Designing a minibinder against a bacterial haloacid dehalogenase domain hydrolase

The site on this bacterial haloacid dehalogenase domain hydrolase poses a problem of mixed chemistry. A strand bearing phenylalanines lies beside loops and a helix end that offer prolines, charged side chains and backbone polar groups. A binder has to cover the greasy parts without stranding the polar ones.

The target sequence was: MQVFFLPEVINGLIFDVDLTLYENREYYESMGPLMTERLAEEKGLSVEEMKAELDAVQKKYQAENDGRKLSIGNLFHRFGISFEENVRWRAELFQPEAYLSEDQQLIETLKVLQKHFKIAAVSNNATAIVERTLQVLGVAPFFESTIGLDISLKSKPTMIPFNMTAEKLNLPVTEIVSIGDRVEIDLELPMKHGMGGILIEKIADVYQLPEVLLKTNRNA

The 85-residue starting binder was: MSRFEFFSKEEIRELAANHIRLAGEYPENFREFLQERLEEAEEDGFSEEEEEELERARERARRSVDSALKNALYILRELEEEEEQ

Predicted starting complex, target first:
Amino acid sequence: MQVFFLPEVINGLIFDVDLTLYENREYYESMGPLMTERLAEEKGLSVEEMKAELDAVQKKYQAENDGRKLSIGNLFHRFGISFEENVRWRAELFQPEAYLSEDQQLIETLKVLQKHFKIAAVSNNATAIVERTLQVLGVAPFFESTIGLDISLKSKPTMIPFNMTAEKLNLPVTEIVSIGDRVEIDLELPMKHGMGGILIEKIADVYQLPEVLLKTNRNA
Amino acid sequence: MSRFEFFSKEEIRELAANHIRLAGEYPENFREFLQERLEEAEEDGFSEEEEEELERARERARRSVDSALKNALYILRELEEEEEQ
Repeated sequence: MQVFFLPEVINGLIFDVDLTLYENREYYESMGPLMTERLAEEKGLSVEEMKAELDAVQKKYQAENDGRKLSIGNLFHRFGISFEENVRWRAELFQPEAYLSEDQQLIETLKVLQKHFKIAAVSNNATAIVERTLQVLGVAPFFESTIGLDISLKSKPTMIPFNMTAEKLNLPVTEIVSIGDRVEIDLELPMKHGMGGILIEKIADVYQLPEVLLKTNRNA
Repeated sequence: MSRFEFFSKEEIRELAANHIRLAGEYPENFREFLQERLEEAEEDGFSEEEEEELERARERARRSVDSALKNALYILRELEEEEEQ
């Protein structure tokens, strides 16, 4: 766990989901191949041919944009796949129930946090998949807001899903901590706009959040 | 636990300056919002629903200013303590 910044007063937590609330890499790593296989089918290409074309577009973009990568949604959009189609494919192809199970320690963690903070999720995944993931983990009832790509219509890193969440929670961004597994995607931009930031490196880091956050909350 | 565990002294200063700037932006954003609603208002004024929305927005703006200023002072105090070590 890396604690980058904690506001003086904290009333809300925004969690990333994939590799933040679970650490099953087999599930996470299944997503890319499933989407690529679906795109190859749509384009009438072999999977190997489709990977080569995706890689070429990504390399060109990185060369022109200081090494920055396109999100999968934006990459697929360049191949004529709308965000709506991308979201629909995710909902059809991804199977959190096949890889994940109830996490009792996560449940107990969020029970403690819920007493002090409003809890929300912001994800670049489809909202339906986020909700199914939270249900399989046993933690869906703790989340007051869940915003996936189909709701924000913009991938992280942008402020759109974070601002939508802050409005839904009726909290200032300066009283919210963003919690995720990727600095450049989940933390950097929110912190620039006044949020706190915590990097999750493993699920055990999430279990430690009550000790970290309750020691520093001055408004309770 | 340190709230700035991975920040340089310069980055901590930039974070404080950012919160000071945000404290100025929040009132201006609300003023613009209110001015737009005033221009769109019916001759009778605002409905009850519109008044409730405006009051929620006003309260969020007030909390945002207060929170940003508290953060700025807190960040600067932490910077002073770090320099003494």

All structures and outcomes here came from computation, not from laboratory measurement. The binder laid its N-terminal loop along the target's Gln2 to Pro7, while its two helices reached the target's Asn170 to Glu175 and Lys192 to Gly194. Each round was compared with the reference, the best design up to that point.

In the first round, tryptophan in place of the binder's Phe6 was predicted to leave binding about unchanged. The phenylalanine had rested on the target's Gln2 and Phe4, and the tryptophan rested on Gln2 and Val3. The larger ring apparently just traded one contact for another, and the reference stood.

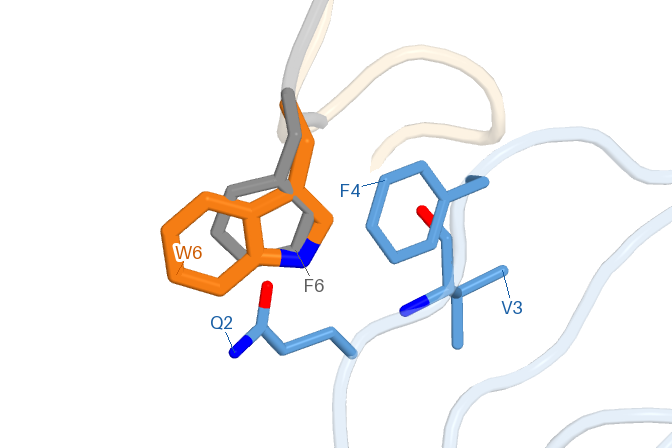
Tryptophan in place of Phe6 beside the target's Gln2, Val3 and Phe4, with the old side chain gray, the new one orange and target residues blue. Each close-up shows one of several predicted models, with close polar atoms joined by dashes; the text goes by what most predictions agree on, which may be fewer bonds.

After threonine in place of Arg63 and alanine in place of Ile75, both on the second helix, predicted affinity was far lower. Arg63 had lain against the target's Pro172 and formed a salt bridge with its Glu175, while Ile75 had covered its Phe5. The variant could not be placed reliably and was dropped. Either shortening could have been responsible.

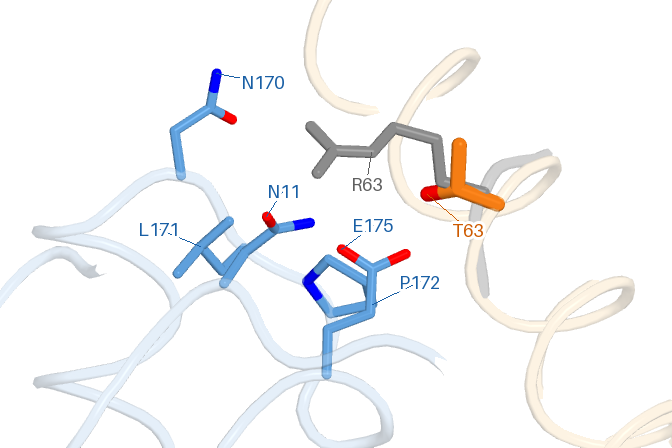
Threonine in place of Arg63, with the target's Asn170, Pro172 and Glu175.

With valine in place of Leu22, on the first helix, the complex was likely tighter. Both side chains touched the target's His193, but the surroundings shifted. The binder's Phe7 reached the target's Met191, Arg21 took over from Asn18 in hydrogen bonding to the target's Lys192 backbone, and Tyr26 left the target's Thr174. The shorter side chain may have let the helix settle better. This became the reference.

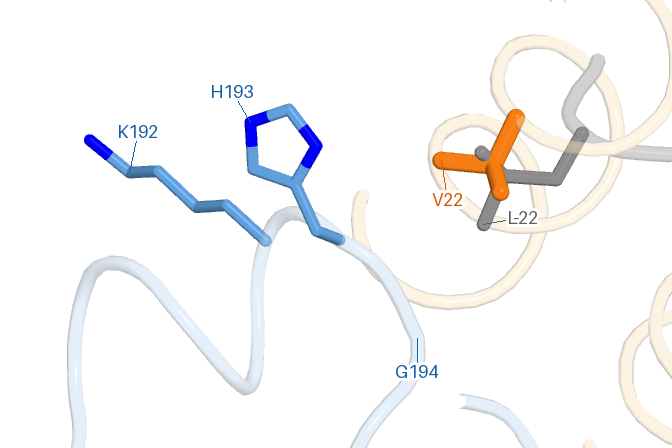
Valine in place of Leu22, with the target's Lys192, His193 and Gly194.

With leucine in place of Phe4, alanine in place of Leu15, methionine in place of Lys70 and glutamate in place of Ile75, the binder's hold was presumably much reduced. Lys70 had only grazed the target's Glu8, but the other three had all packed against its Phe5. Thinning that cover and bringing a charge beside the ring plausibly hurt, though no dependable structure emerged to show it. None was kept.

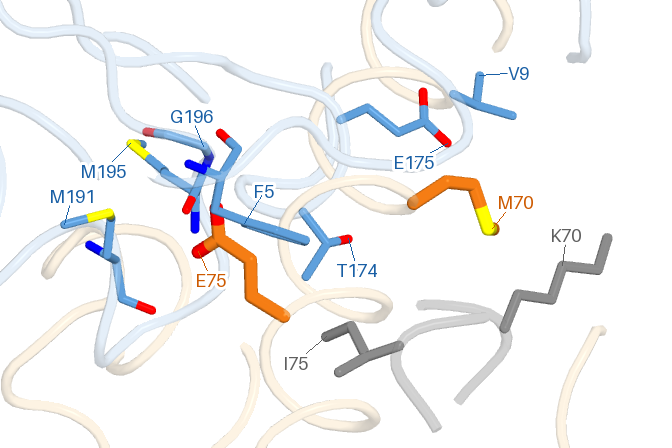
Methionine in place of Lys70 and glutamate in place of Ile75, laid onto the earlier pose near the target's Phe5, Thr174 and Glu175.

Introduced together, serine in place of Phe6, threonine in place of Ser67, arginine in place of Tyr74 and aspartate in place of Ile75 were a large predicted setback. The original residues had met, respectively, the target's Gln2 to Phe4, its Pro172 and Thr174, its Glu8, and its Phe5. The discarded variant had no trustworthy pose. Ile75 had again been lost, which was suggestive, but it had never changed alone.

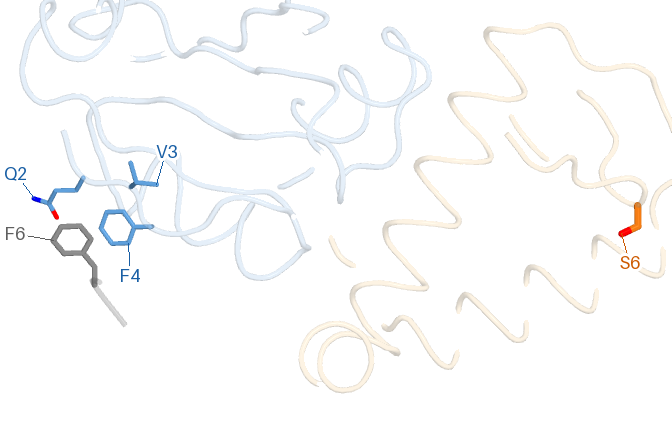
Serine in place of Phe6, laid onto the earlier pose by the target's Gln2, Val3 and Phe4.

Lysine in place of Ser64 with threonine in place of Ser67 was predicted to weaken binding greatly. Ser64 had just brushed the target's Pro172 and Thr174, and Ser67 had hydrogen bonded to that threonine. The arrangement of the variant was uncertain, but this face of the helix may have lacked room for extra bulk. The reference stayed.

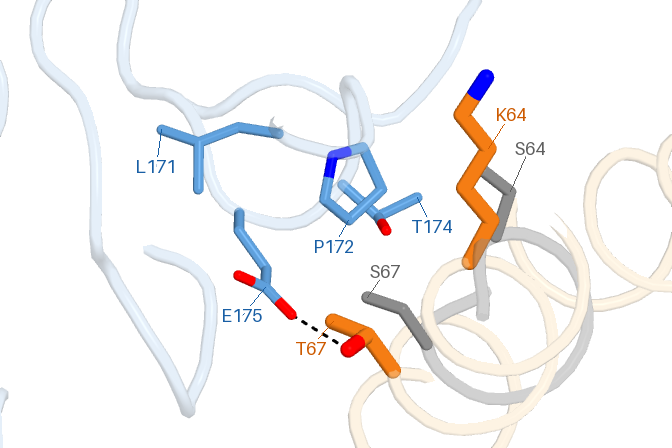
Lysine in place of Ser64 and threonine in place of Ser67, facing the target's Pro172, Thr174 and Glu175.

After asparagine in place of Phe6, computed affinity was lower. The ring's packing along the target's Gln2 to Phe4 gave way to a hydrogen bond with its Val3 backbone. The binder's Phe7 and Asn18 also lost touch with the target's Met191 and Lys192. In this setting the polar contact seemingly did not repay the lost packing, and the mutation was set aside.

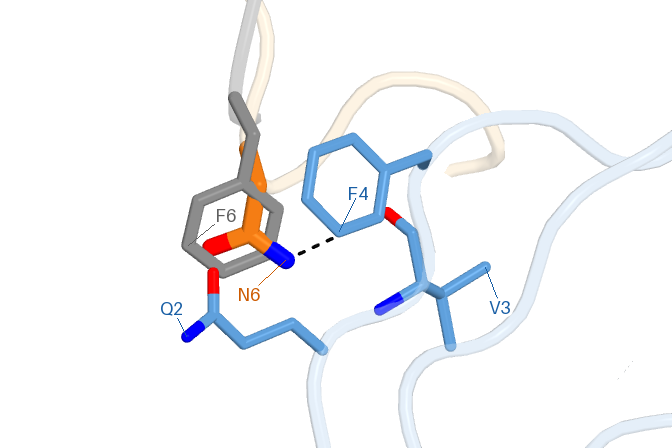
Asparagine in place of Phe6, with the target's Gln2, Val3 and Phe4.

With valine in place of the binder's Phe4, the complex was likely looser. Valine still touched the target's Phe5, and the binder's Arg3 and Glu5 gained backbone hydrogen bonds to the target's Leu6 and Phe4. Those gains did not explain the decline, although a smaller side chain would bury less surface. The reference was unchanged.

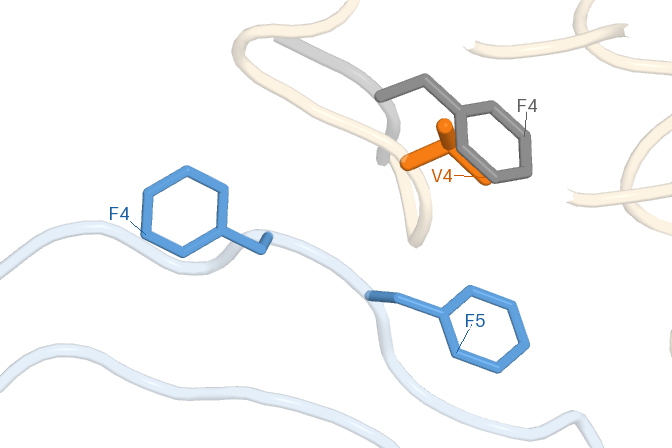
Valine in place of the binder's Phe4, with the target's Phe4 and Phe5.

With alanine in place of both Ser64 and Leu73, binding was presumably enhanced. Ala64 packed on the target's Pro172, which the serine had hardly reached, and the binder's Tyr26 gained contact with that proline and a hydrogen bond to the target's Val173 backbone. Position 73 made no lasting contact either way. A methyl group would suit a proline ring, but the two effects were not separated. Both were carried forward.

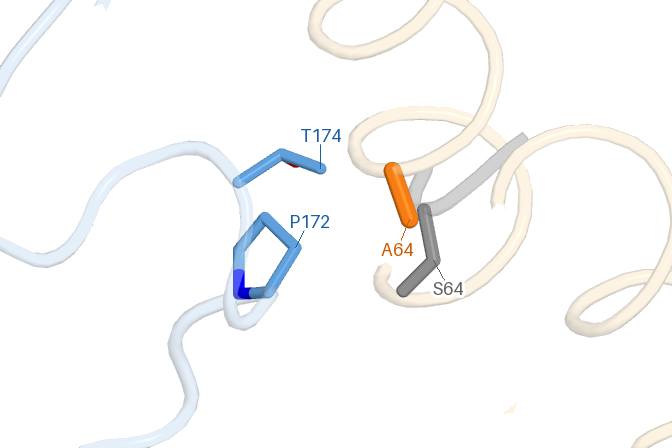
Alanine in place of Ser64, with the target's Pro172 and Thr174.

Tryptophan in place of Asn18, lysine in place of Arg21, leucine in place of Tyr26 and arginine in place of Asn71 were together a severe predicted setback. Asn18 had packed on the target's Lys192, while the other three had hydrogen bonded to target backbone: Arg21 at Lys192, Tyr26 at Val173, and Asn71 at Glu8 and Thr174. Such bonds depend on reach and geometry, and several were probably disturbed at once. No credible pose remained, and the set was dropped.

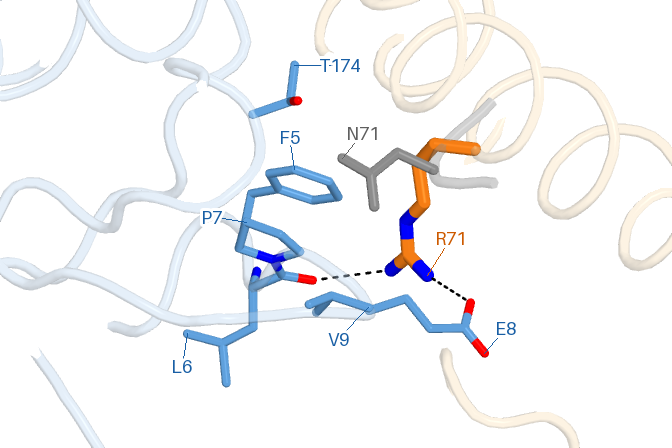
Arginine in place of Asn71, with the target's Phe5, Pro7, Glu8 and Thr174.

Leucine in place of Ala68 was predicted to weaken binding sharply. The alanine had only skimmed the target's Thr174, and with leucine the binder found no convincing placement. What resembled a gap to fill was more probably a close approach with little room to spare. Alanine stayed.

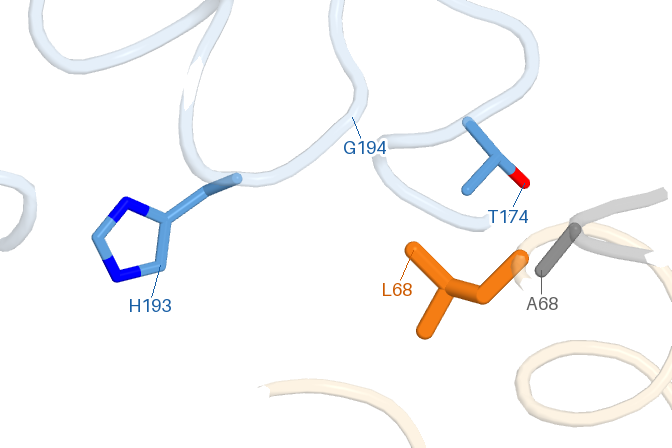
Leucine in place of Ala68, with the target's Thr174, His193 and Gly194.

After glutamine in place of His19, predicted affinity was higher. Histidine had leaned on the target's Phe5 and Gly194, whereas glutamine hydrogen bonded to the Gly194 backbone. The flexible amide apparently satisfied a polar group well enough to outweigh lost packing, including that of the binder's Leu15 on the target's Phe5. This became the reference.

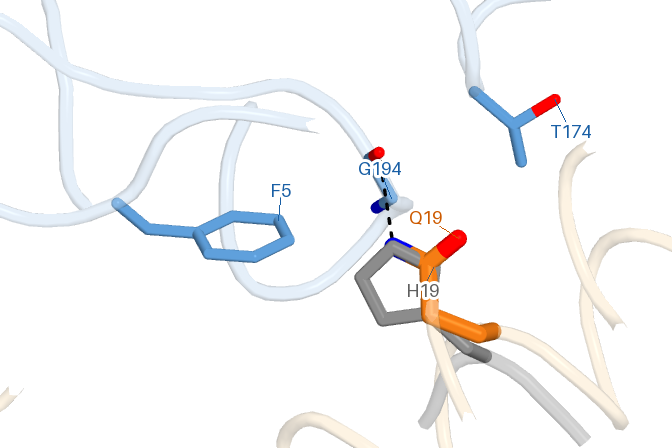
Glutamine in place of His19, with the target's Phe5, Thr174 and Gly194.

With phenylalanine in place of Tyr26 and valine in place of Ala68, the complex was likely far looser. Both new residues packed on the target's Thr174, but the bond from Tyr26 to the target's Val173 vanished, as did that from Gln19 to its Gly194. The binder's Glu53 also came near the target's like-charged Glu167. The missing hydroxyl, crowding at position 68, or both could have been to blame, and neither mutation was kept.

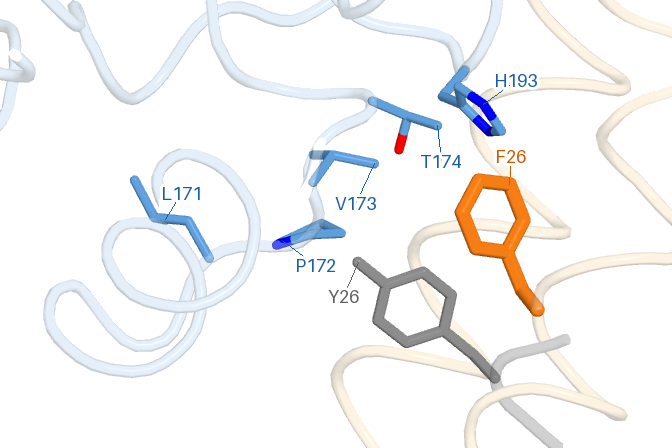
Phenylalanine in place of Tyr26, with the target's Pro172, Val173 and Thr174.

With valine in place of Phe4, asparagine in place of Phe6, lysine in place of Leu34 and glycine in place of Ala68, binding was presumably enhanced. The binder's Val4 now scarcely met the target, Asn6 rested on the target's Phe4, and Arg3 and Glu5 gained backbone bonds to its Leu6 and Phe4. Position 34 stayed clear of the interface, and Gly68, like alanine, only skimmed the target's Thr174. The two loop mutations had each fared worse alone in an earlier reference, so context evidently mattered, perhaps because losing both rings helped the backbones pair. All four were carried forward.

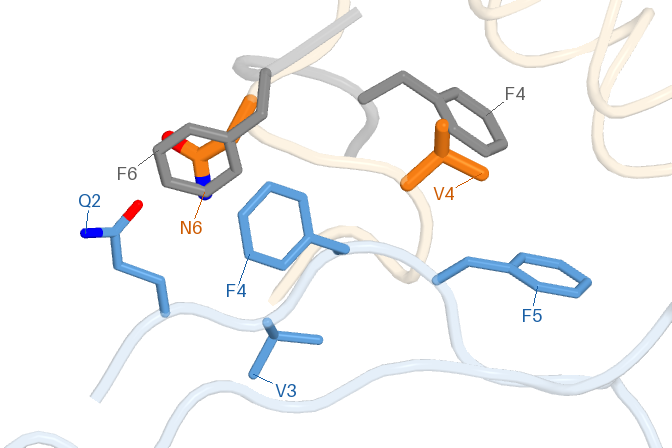
Valine in place of Phe4 and asparagine in place of Phe6, along the target's Gln2 to Phe5.

Introduced into this binder, glutamine in place of Glu5 and alanine in place of Glu84 were a predicted improvement. Gln5 kept the backbone bond to the target's Phe4 and added packing on its Val3. Nearby, the binder's Val4 settled on the target's Phe5, and Asn6 bonded to the target's Val3 backbone. A neutral side chain may lie more easily against this strand, though position 84, away from the interface, could also have contributed. The pair joined the reference.

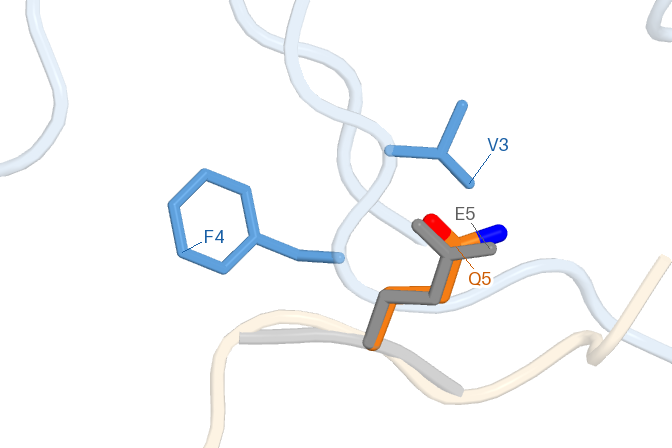
Glutamine in place of Glu5, with the target's Val3 and Phe4.

Tryptophan in place of Arg60 was predicted to weaken binding. Arginine had hydrogen bonded to the target's Asn170 and packed on Asn170 and Leu171. Tryptophan extended the packing to Pro172 but lost that bond, and the binder's Arg56 and Val4 lost contacts too. This loop seemed to prefer a polar partner, and arginine stayed.

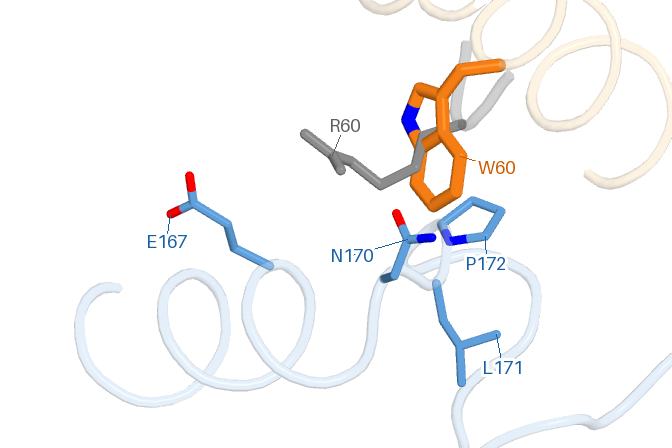
Tryptophan in place of Arg60, with the target's Asn170, Leu171 and Pro172.

After tyrosine in place of Gln5, leucine in place of Gln19, methionine in place of Tyr26 and glutamine in place of Ser67, expected affinity was far lower. Gln5 had lain on the target's Val3, while the other three had hydrogen bonded to its Gly194, Val173 and Thr174, respectively. Leucine and methionine could not reproduce those side-chain bonds, a plausible cause, but the variant gave no reliable structure and was dropped.

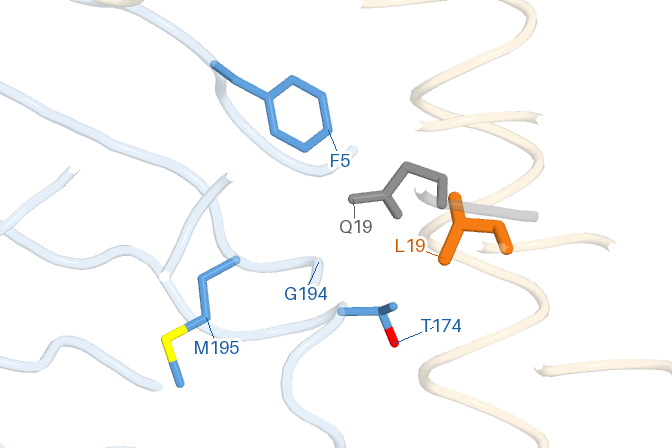
Leucine in place of Gln19, laid onto the earlier pose near the target's Phe5, Thr174 and Gly194.

The best design overall was the reference that gained Gln5 and Ala84. It also carried Val4, Asn6, Gln19, Val22, Lys34, Ala64, Gly68 and Ala73, and was predicted to bind far better than the start, with a confidently modelled interface.

Its sequence was: MSRVQNFSKEEIRELAANQIRVAGEYPENFREFKQERLEEAEEDGFSEEEEEELERARERARRAVDSGLKNAAYILRELEEEEAQ

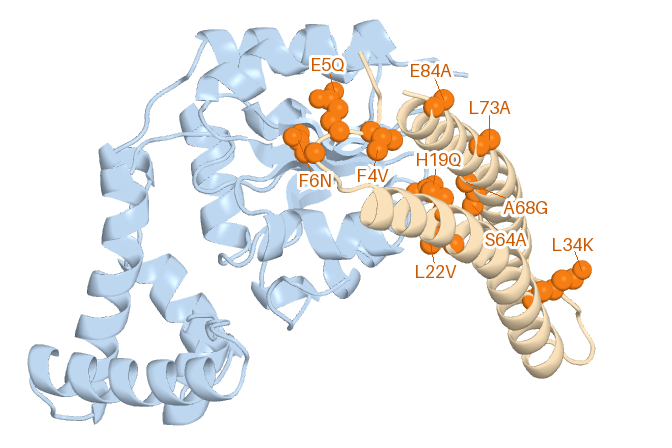
The final complex, with the target pale blue, the binder pale orange and side chains that differ from the start as orange spheres.

For this target, the predictions favored a binder loop that paired backbone to backbone with the target's Phe4 and Leu6, together with hydrophobic cover for its Phe5 from the binder's Val4, Leu15 and Ile75. They favored polar side chains that reached target backbone: Gln19 to Gly194, Arg21 to Lys192, Tyr26 to Val173, and Asn71 to Glu8 and Thr174. The binder's Arg60 and Arg63 suited the target's Asn170 and Glu175. Small residues did best at binder positions 22, 64, 67 and 68, facing the target's His193, Pro172 and Thr174. Much of this evidence came from combined mutations, but it argued against bulk beside the target's Thr174, acidic residues beside its Phe5, and trading a side-chain hydrogen bond for more hydrophobic contact.